The target is an HPt domain-containing protein from Rhodoblastus.

Target sequence: MSLAHDEQNRSAPSCPIDLVHLSRQTMGDRALEHEVLALFERQASHIGGKLTTLETGADHVVRADLAHKLKGSARAVGAFAVAKAAENYEHSARAGLMRAMDSRQLQEALAEALGALRELNG

Starting antibody Fv, numbered sequentially along each chain: VH: EVQLVESGGDLVKPGGSLKLSCAASRFNFSFSIMSWVRQTPDKRLEWVATIYLDLFLTYYPDSVKGRFTISRDNAKNTLYLQMSSLRSEDTAMYYCARRRLSALAYWGQGTSVTVSS VL: DVVMTQTPLSLPVSLGDQASISCRSSQSLLDSNGNTNLHWYLQKPGQSPKVLMYKVSNRFSGVSDRFSGSGSGTDFTLKISRVEAEDLGVYFCSQYTQGRYTFGAGTKLELK

Backbone model:
Amino acid sequence: MSLAHDEQNRSAPSCPIDLVHLSRQTMGDRALEHEVLALFERQASHIGGKLTTLETGADHVVRADLAHKLKGSARAVGAFAVAKAAENYEHSARAGLMRAMDSRQLQEALAEALGALRELNG
Amino acid sequence: EVQLVESGGDLVKPGGSLKLSCAASRFNFSFSIMSWVRQTPDKRLEWVATIYLDLFLTYYPDSVKGRFTISRDNAKNTLYLQMSSLRSEDTAMYYCARRRLSALAYWGQGTSVTVSS
Amino acid sequence: DVVMTQTPLSLPVSLGDQASISCRSSQSLLDSNGNTNLHWYLQKPGQSPKVLMYKVSNRFSGVSDRFSGSGSGTDFTLKISRVEAEDLGVYFCSQYTQGRYTFGAGTKLELK
Repeated sequence: MSLAHDEQNRSAPSCPIDLVHLSRQTMGDRALEHEVLALFERQASHIGGKLTTLETGADHVVRADLAHKLKGSARAVGAFAVAKAAENYEHSARAGLMRAMDSRQLQEALAEALGALRELNG
Repeated sequence: EVQLVESGGDLVKPGGSLKLSCAASRFNFSFSIMSWVRQTPDKRLEWVATIYLDLFLTYYPDSVKGRFTISRDNAKNTLYLQMSSLRSEDTAMYYCARRRLSALAYWGQGTSVTVSS
Repeated sequence: DVVMTQTPLSLPVSLGDQASISCRSSQSLLDSNGNTNLHWYLQKPGQSPKVLMYKVSNRFSGVSDRFSGSGSGTDFTLKISRVEAEDLGVYFCSQYTQGRYTFGAGTKLELK
């Protein structure tokens, strides 16, 4: 789809939140943008916290389901690096084949998104 | 805005141990990837440790692996570096740093460690 | 480890000069996400290092537009269009790859 190609082109890997995407999703409503970002911050912090404290092994379904939720929330606000990392994490978790790289990449994306949001909100 | 204040640097003898602290404020410490970097007397910079959000996801160069341990206490907004089996080549100014956009974007003022007989 | 080689190690200038600092890495710094994780830092006399440029060409907040970064793969350049006294100090390039950082040896920008 041409739109997905455009989003990847505008969503440079160095940008934690695609603000053009967010503005489109909220029809340019600044108050709604702040609310959606605040919701994502809470959800991503909650899910990120759980994923970093869960024991390995028999919890792969729980990890996959949490990553799936994070993926959806991230796509909605334009946090495409988080969404991509969460998708990879979900895929590996469902296969029972978690790799250190999947966790590292997810934690890097989360740190950028949540760190940036806290700085923007003051 | 971001504030990082290192402490705990001291004069120690070879073979000794020292624990450095970095007090962090004015950012989301719990969801920040943090590093220690040292500057040796010849002014070269050497990265010495990184800790991710997972307390066990840590990285070290070979020069300090097995002797240094990075840790964090998110409830206290504090980063630590436990150094043991210290050598004269560990003499340096030690900085904590916060990662942004893969760069070490914010640095503290440093704490001085001297390893000398 | 990725080795970073800076040239020159010392760069004497007059105020108002253009300055150019080179950094070469022992392997490509392009990662699987399309980022080139080459960064520049300035350490002014008596201060800690401060980030100047990130991911090759992006200025960090508050950095003068007299600074520009360029390059790709293994070869990178930092340029200062007109050197001012506040620009004097030691410039470091660094790379990030898979959780690890390495730095160049530094380039001291100093008055002739």

Every structure and effect described here is predicted, and none has been measured.

## Heavy-chain Asp54→Asn

Problem: What happens when heavy-chain Asp54→Asn removes a negative charge from CDR-H2?

Solution: The mutant scores far below the starting design, our first reference. Asp54 hydrogen-bonds through its backbone to target Gln107. Asn could do the same, but the mutant cannot be placed reliably on the target, so the contacts leave the drop unexplained.

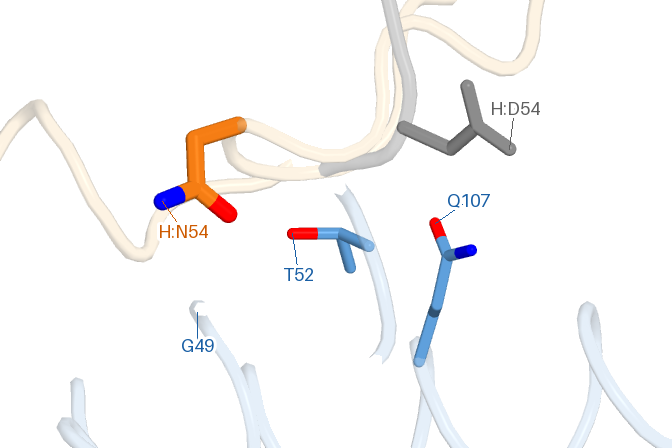
Heavy-chain Asp54→Asn overlaid on the reference pose, with the old side chain gray, the new one orange, and target Gly49, Thr52 and Gln107 blue. Each close-up shows one of several predicted models, with close polar atoms joined by dashes; the text counts only contacts that most of the models share.

## Light-chain Tyr96→His

Problem: How does light-chain Tyr96→His, a smaller ring in CDR-L3, fare?

Solution: Predicted affinity decreases sharply. Tyr96 hydrogen-bonds to target Glu108, whereas the mutant yields no trustworthy complex. The shorter His may be unable to reach that carboxylate.

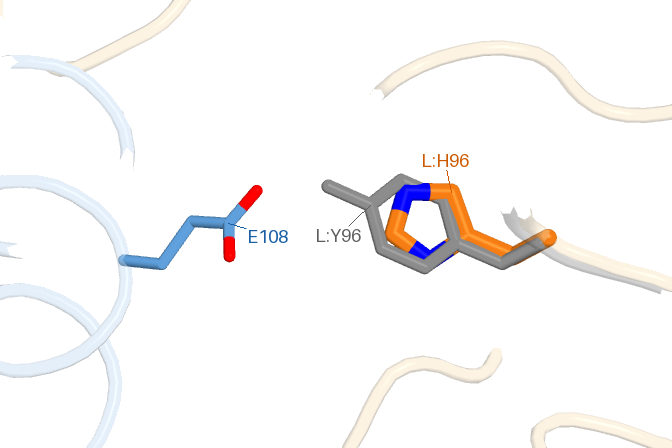
Light-chain Tyr96→His overlaid on the reference pose, with target Glu108.

## Heavy-chain Asp54→Tyr

Problem: What does an aromatic ring do in CDR-H2, with heavy-chain Asp54→Tyr?

Solution: This mutant is predicted to bind far worse. Its placement is uncertain, as is the fate of the backbone bond to target Gln107. Both Asn and Tyr are neutral, suggesting that Asp's charge matters.

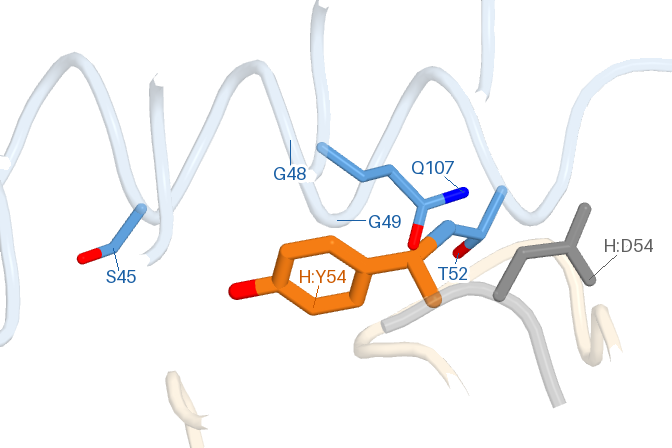
Heavy-chain Asp54→Tyr, with target Ser45, Thr52 and Gln107.

## Heavy-chain Arg99→His

Problem: Which way does heavy-chain Arg99→His, in CDR-H3, move the prediction?

Solution: Predicted affinity increases greatly, and the mutant becomes the reference. Arg99 forms a salt bridge with target Glu108, while His only grazes target Glu112.

New packing appears elsewhere: heavy-chain Leu53 meets target Thr52, heavy-chain Leu57 meets target Ser103, and light-chain Gln98 meets target Arg104. Removing the long Arg may let the surrounding loops settle closer, outweighing the lost bridge.

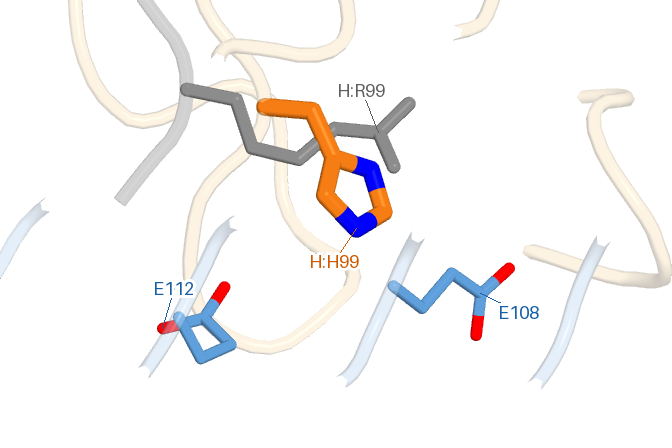
Heavy-chain Arg99→His, with target Glu108 and Glu112.

## Heavy-chain Leu55→Pro

Problem: How does CDR-H2 respond to the backbone constraint of heavy-chain Leu55→Pro?

Solution: The mutant scores about level with the reference, so Leu stays. Neither residue holds a lasting contact with the target. Heavy-chain Leu57 loses its packing against target Ser103, apparently at little cost.

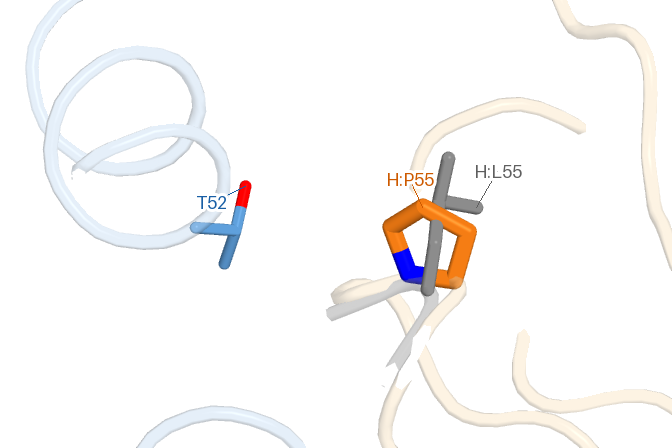
Heavy-chain Leu55→Pro, with target Thr52.

## Heavy-chain Phe31→Asp

Problem: What follows when heavy-chain Phe31→Asp puts an acid in CDR-H1?

Solution: The swap scores far below the reference. Phe31 lies against target Ser45, Gly48 and Leu114, where glycine's lack of a side chain likely leaves room for a ring. With Asp, no dependable pose emerges. A small, charged group probably suits this uncharged patch poorly.

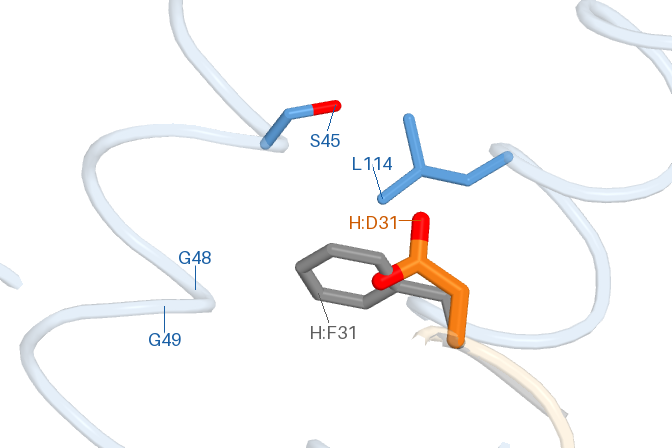
Heavy-chain Phe31→Asp overlaid on the reference pose, with target Ser45, Gly48 and Leu114.

## Heavy-chain Tyr59→Met

Problem: Heavy-chain Tyr59→Met trades a CDR-H2 ring for a flexible chain. With what result?

Solution: Predicted affinity decreases steeply. Tyr59 both hydrogen-bonds to and rests against target Arg104, while Met finds no stable partner. Heavy-chain Phe31, Leu53 and Leu57 also lose contact with target Gly48, Thr52 and Ser103, respectively, so Tyr59 may help position the wider interface.

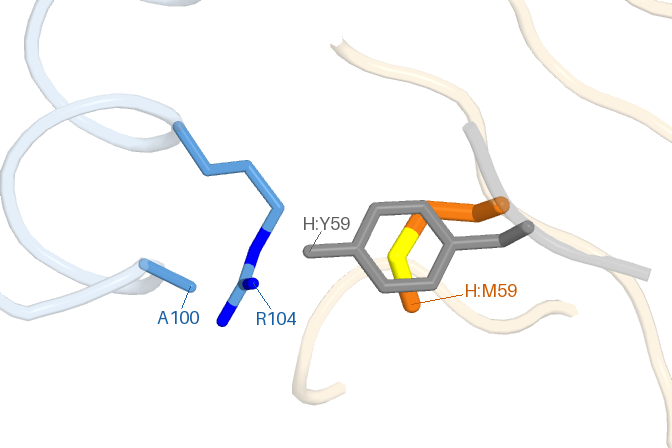
Heavy-chain Tyr59→Met, with target Ala100 and Arg104.

## Heavy-chain Asp54→Asn with His99

Problem: How does heavy-chain Asp54→Asn fare now that the reference carries heavy-chain His99?

Solution: Again it is predicted to bind far worse. This time the backbone bond to target Gln107 survives. Heavy-chain Leu57 parts from target Ser103, but that also happens harmlessly with heavy-chain Leu55→Pro. The contacts thus explain little, and lost charge remains a plausible cause.

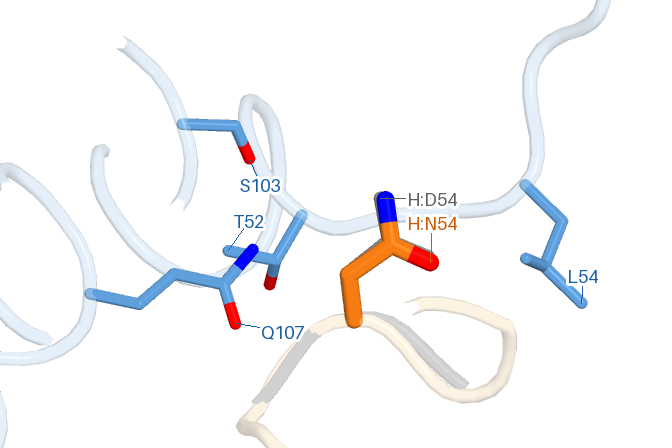
Heavy-chain Asp54→Asn, with target Thr52, Ser103 and Gln107.

## Heavy-chain Leu101→His

Problem: What is the effect of heavy-chain Leu101→His, a more polar side chain in CDR-H3?

Solution: Predicted affinity is essentially unchanged, and Leu is kept. Both residues touch target Ser14 and hydrogen-bond through their backbone to target Glu112. His gives up Leu's packing against that glutamate, which seems dispensable.

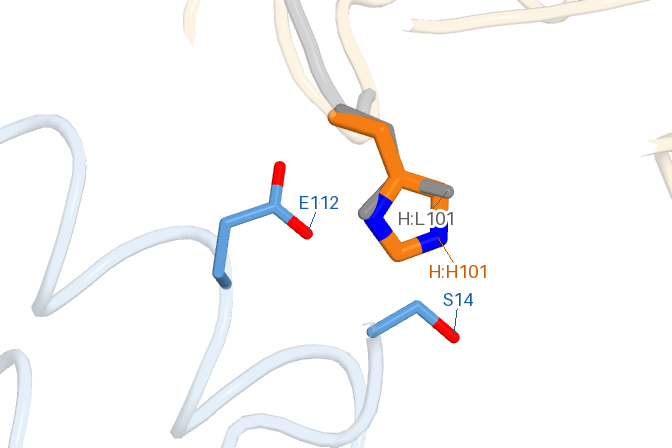
Heavy-chain Leu101→His, with target Ser14 and Glu112.

## Light-chain Gln98→Tyr

Problem: Where does light-chain Gln98→Tyr, adding bulk to CDR-L3, rank?

Solution: It scores below the reference. Tyr sits against target Arg104, as Gln does, and heavy-chain Leu57 loses target Ser103. The rigid ring may fit less comfortably, though the contacts give no clear cause.

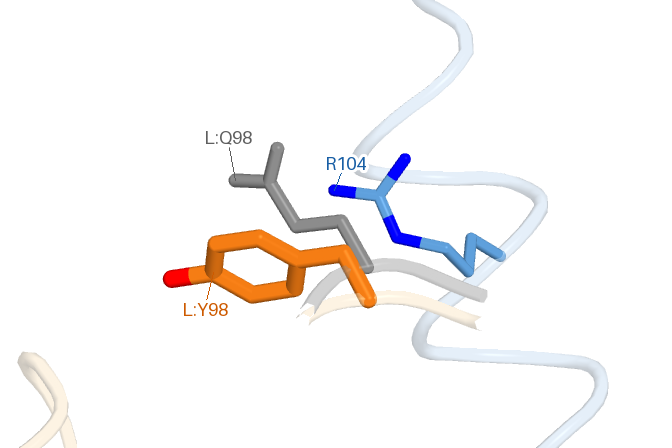
Light-chain Gln98→Tyr, with target Arg104.

## Light-chain Asn58→Leu

Problem: What comes of making CDR-L2 more hydrophobic with light-chain Asn58→Leu?

Solution: The mutant is predicted to bind about equally well, and the reference stands. Asn58 touches target Ala12, whereas Leu has no persistent contact, suggesting that this interaction contributes little.

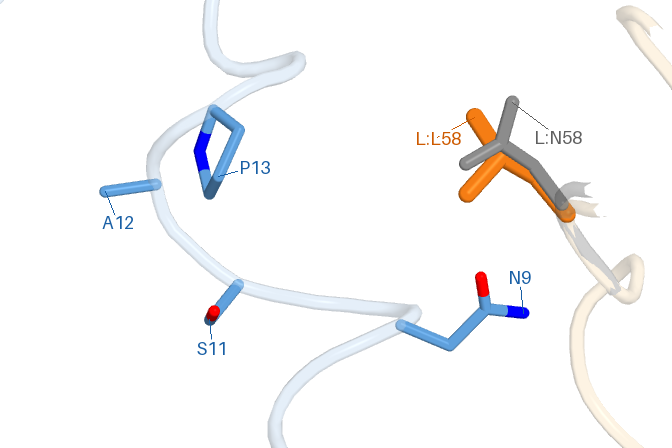
Light-chain Asn58→Leu, with target Ser11, Ala12 and Pro13.

## Heavy-chain Arg100→Leu

Problem: Heavy-chain Arg100→Leu removes another CDR-H3 arginine. What do you expect?

Solution: There is a large decrease in predicted affinity. Arg100 makes salt bridges with target Glu112 and Glu119, while Leu merely brushes Glu112. These acids probably need a positive partner. Neighbouring arginines, each salt-bridged, can evidently differ greatly in value.

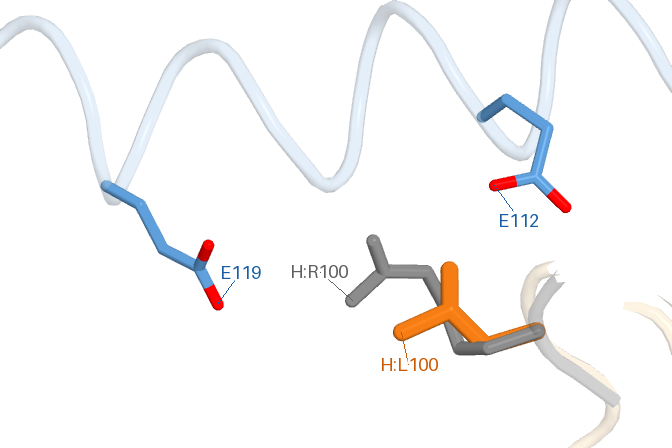
Heavy-chain Arg100→Leu, with target Glu112 and Glu119.

## Heavy-chain Leu101→Val

Problem: How does the shorter side chain of heavy-chain Leu101→Val compare in CDR-H3?

Solution: It scores about the same and is not carried forward. Val retains the backbone bond to target Glu112 but loses packing there and at target Ser14. Meanwhile, light-chain Tyr54 and Phe60 meet target Pro13, and Tyr54 hydrogen-bonds to the target Ser14 backbone. These gains may compensate, or, as the His mutant suggests, the side chain here may matter little.

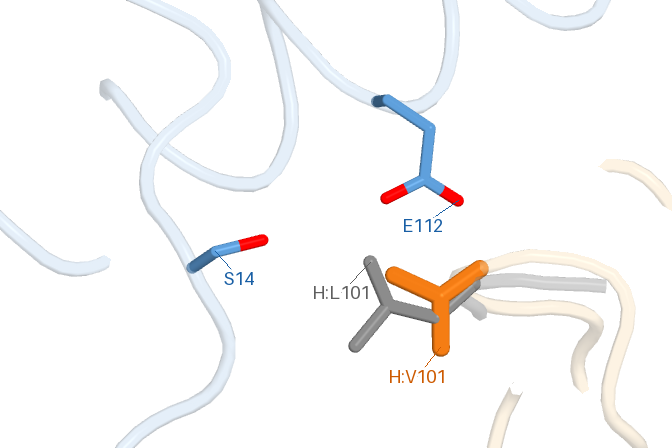
Heavy-chain Leu101→Val, with target Ser14 and Glu112.

## Heavy-chain Ser30→Arg

Problem: What happens when heavy-chain Ser30→Arg places a long, charged side chain in CDR-H1?

Solution: The mutant scores above the reference and replaces it. Ser30 has no regular partner on the target, but Arg hydrogen-bonds to target Thr52, and heavy-chain Asp54 now packs against that threonine too. Arginine's length likely spans a gap that Ser cannot.

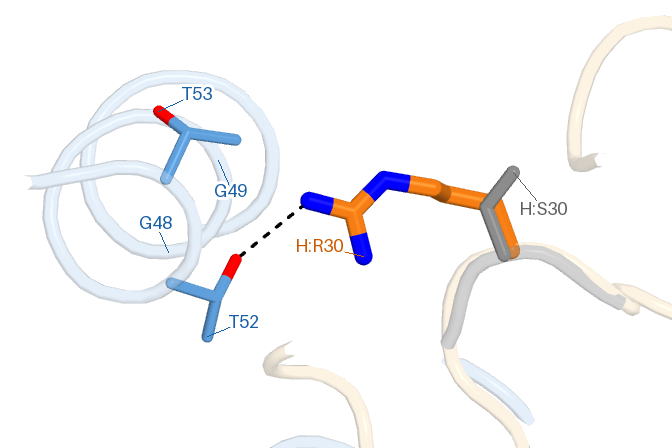
Heavy-chain Ser30→Arg, with target Gly49, Thr52 and Thr53.

## Heavy-chain Phe31→Ala

Problem: How does the new reference respond to heavy-chain Phe31→Ala in CDR-H1?

Solution: The mutant is predicted to bind much worse. Without the ring covering target Ser45, Gly48 and Leu114, the binding position becomes uncertain. Since Ala adds no charge, the missing ring may also explain much of the Asp result.

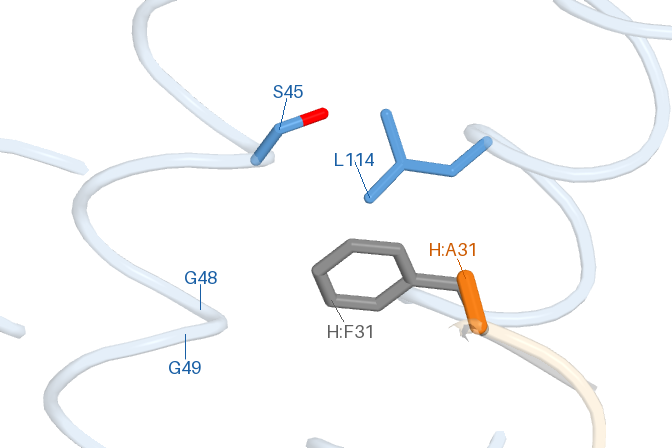
Heavy-chain Phe31→Ala overlaid on the reference pose, with target Ser45, Gly48 and Leu114.

## Heavy-chain Phe31→Tyr

Problem: What does adding a hydroxyl to that ring, with heavy-chain Phe31→Tyr, do?

Solution: Predicted affinity decreases, though less severely than with Ala. Tyr preserves the packing against target Ser45, Gly48 and Leu114 and adds hydrogen bonds to the target backbone at Ser45 and Gly49. The contacts alone do not explain the loss; perhaps those bonds fail to repay the cost of stripping water from the hydroxyl.

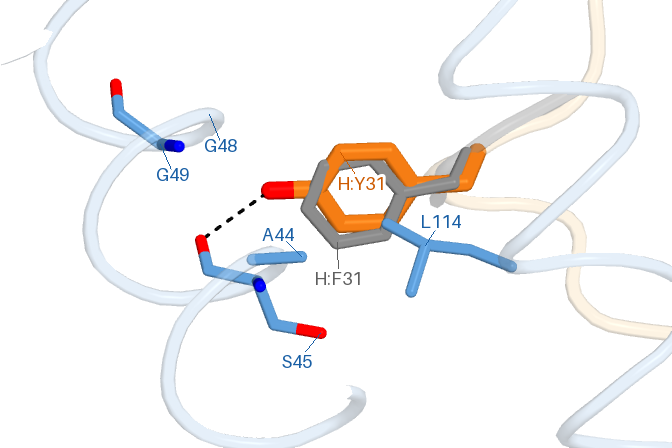
Heavy-chain Phe31→Tyr, with target Ser45, Gly48, Gly49 and Leu114.

## What the predictions favor

The best design carries heavy-chain Ser30→Arg/Arg99→His and is predicted to bind far better than the start.

Final sequence: VH: EVQLVESGGDLVKPGGSLKLSCAASRFNFRFSIMSWVRQTPDKRLEWVATIYLDLFLTYYPDSVKGRFTISRDNAKNTLYLQMSSLRSEDTAMYYCARHRLSALAYWGQGTSVTVSS VL: DVVMTQTPLSLPVSLGDQASISCRSSQSLLDSNGNTNLHWYLQKPGQSPKVLMYKVSNRFSGVSDRFSGSGSGTDFTLKISRVEAEDLGVYFCSQYTQGRYTFGAGTKLELK

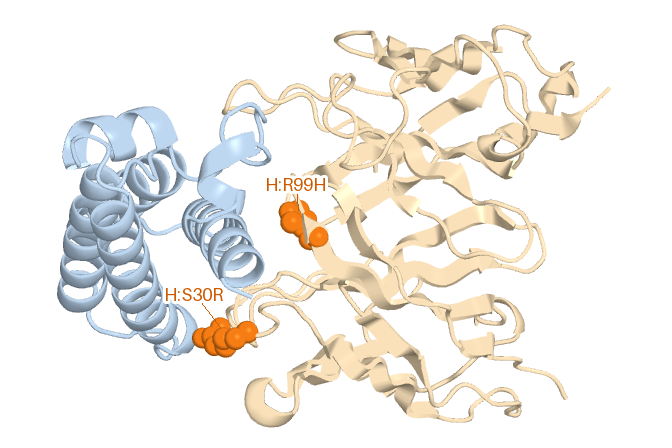
The final complex, with the target pale blue, the antibody pale orange and the changed side chains as orange spheres.

Against this mostly helical site, the predictions favor heavy-chain Phe31 on the target's Ser45, Gly48 and Leu114 patch, and a positive heavy-chain Arg100 for target Glu112 and Glu119. They prefer hydrogen-bonding tyrosines at heavy-chain 59, facing target Arg104, and light-chain 96, facing target Glu108. In the heavy chain they also favor an acidic Asp54 near target Gln107, a long Arg30 reaching target Thr52, and His over Arg at 99.

Heavy-chain 55 and 101 and light-chain 58 tolerate the swaps tried. The changes to avoid, by these predictions, are neutralizing heavy-chain Asp54 or Arg100, removing or hydroxylating the heavy-chain Phe31 ring, giving up either of those tyrosines, and enlarging light-chain Gln98 to Tyr.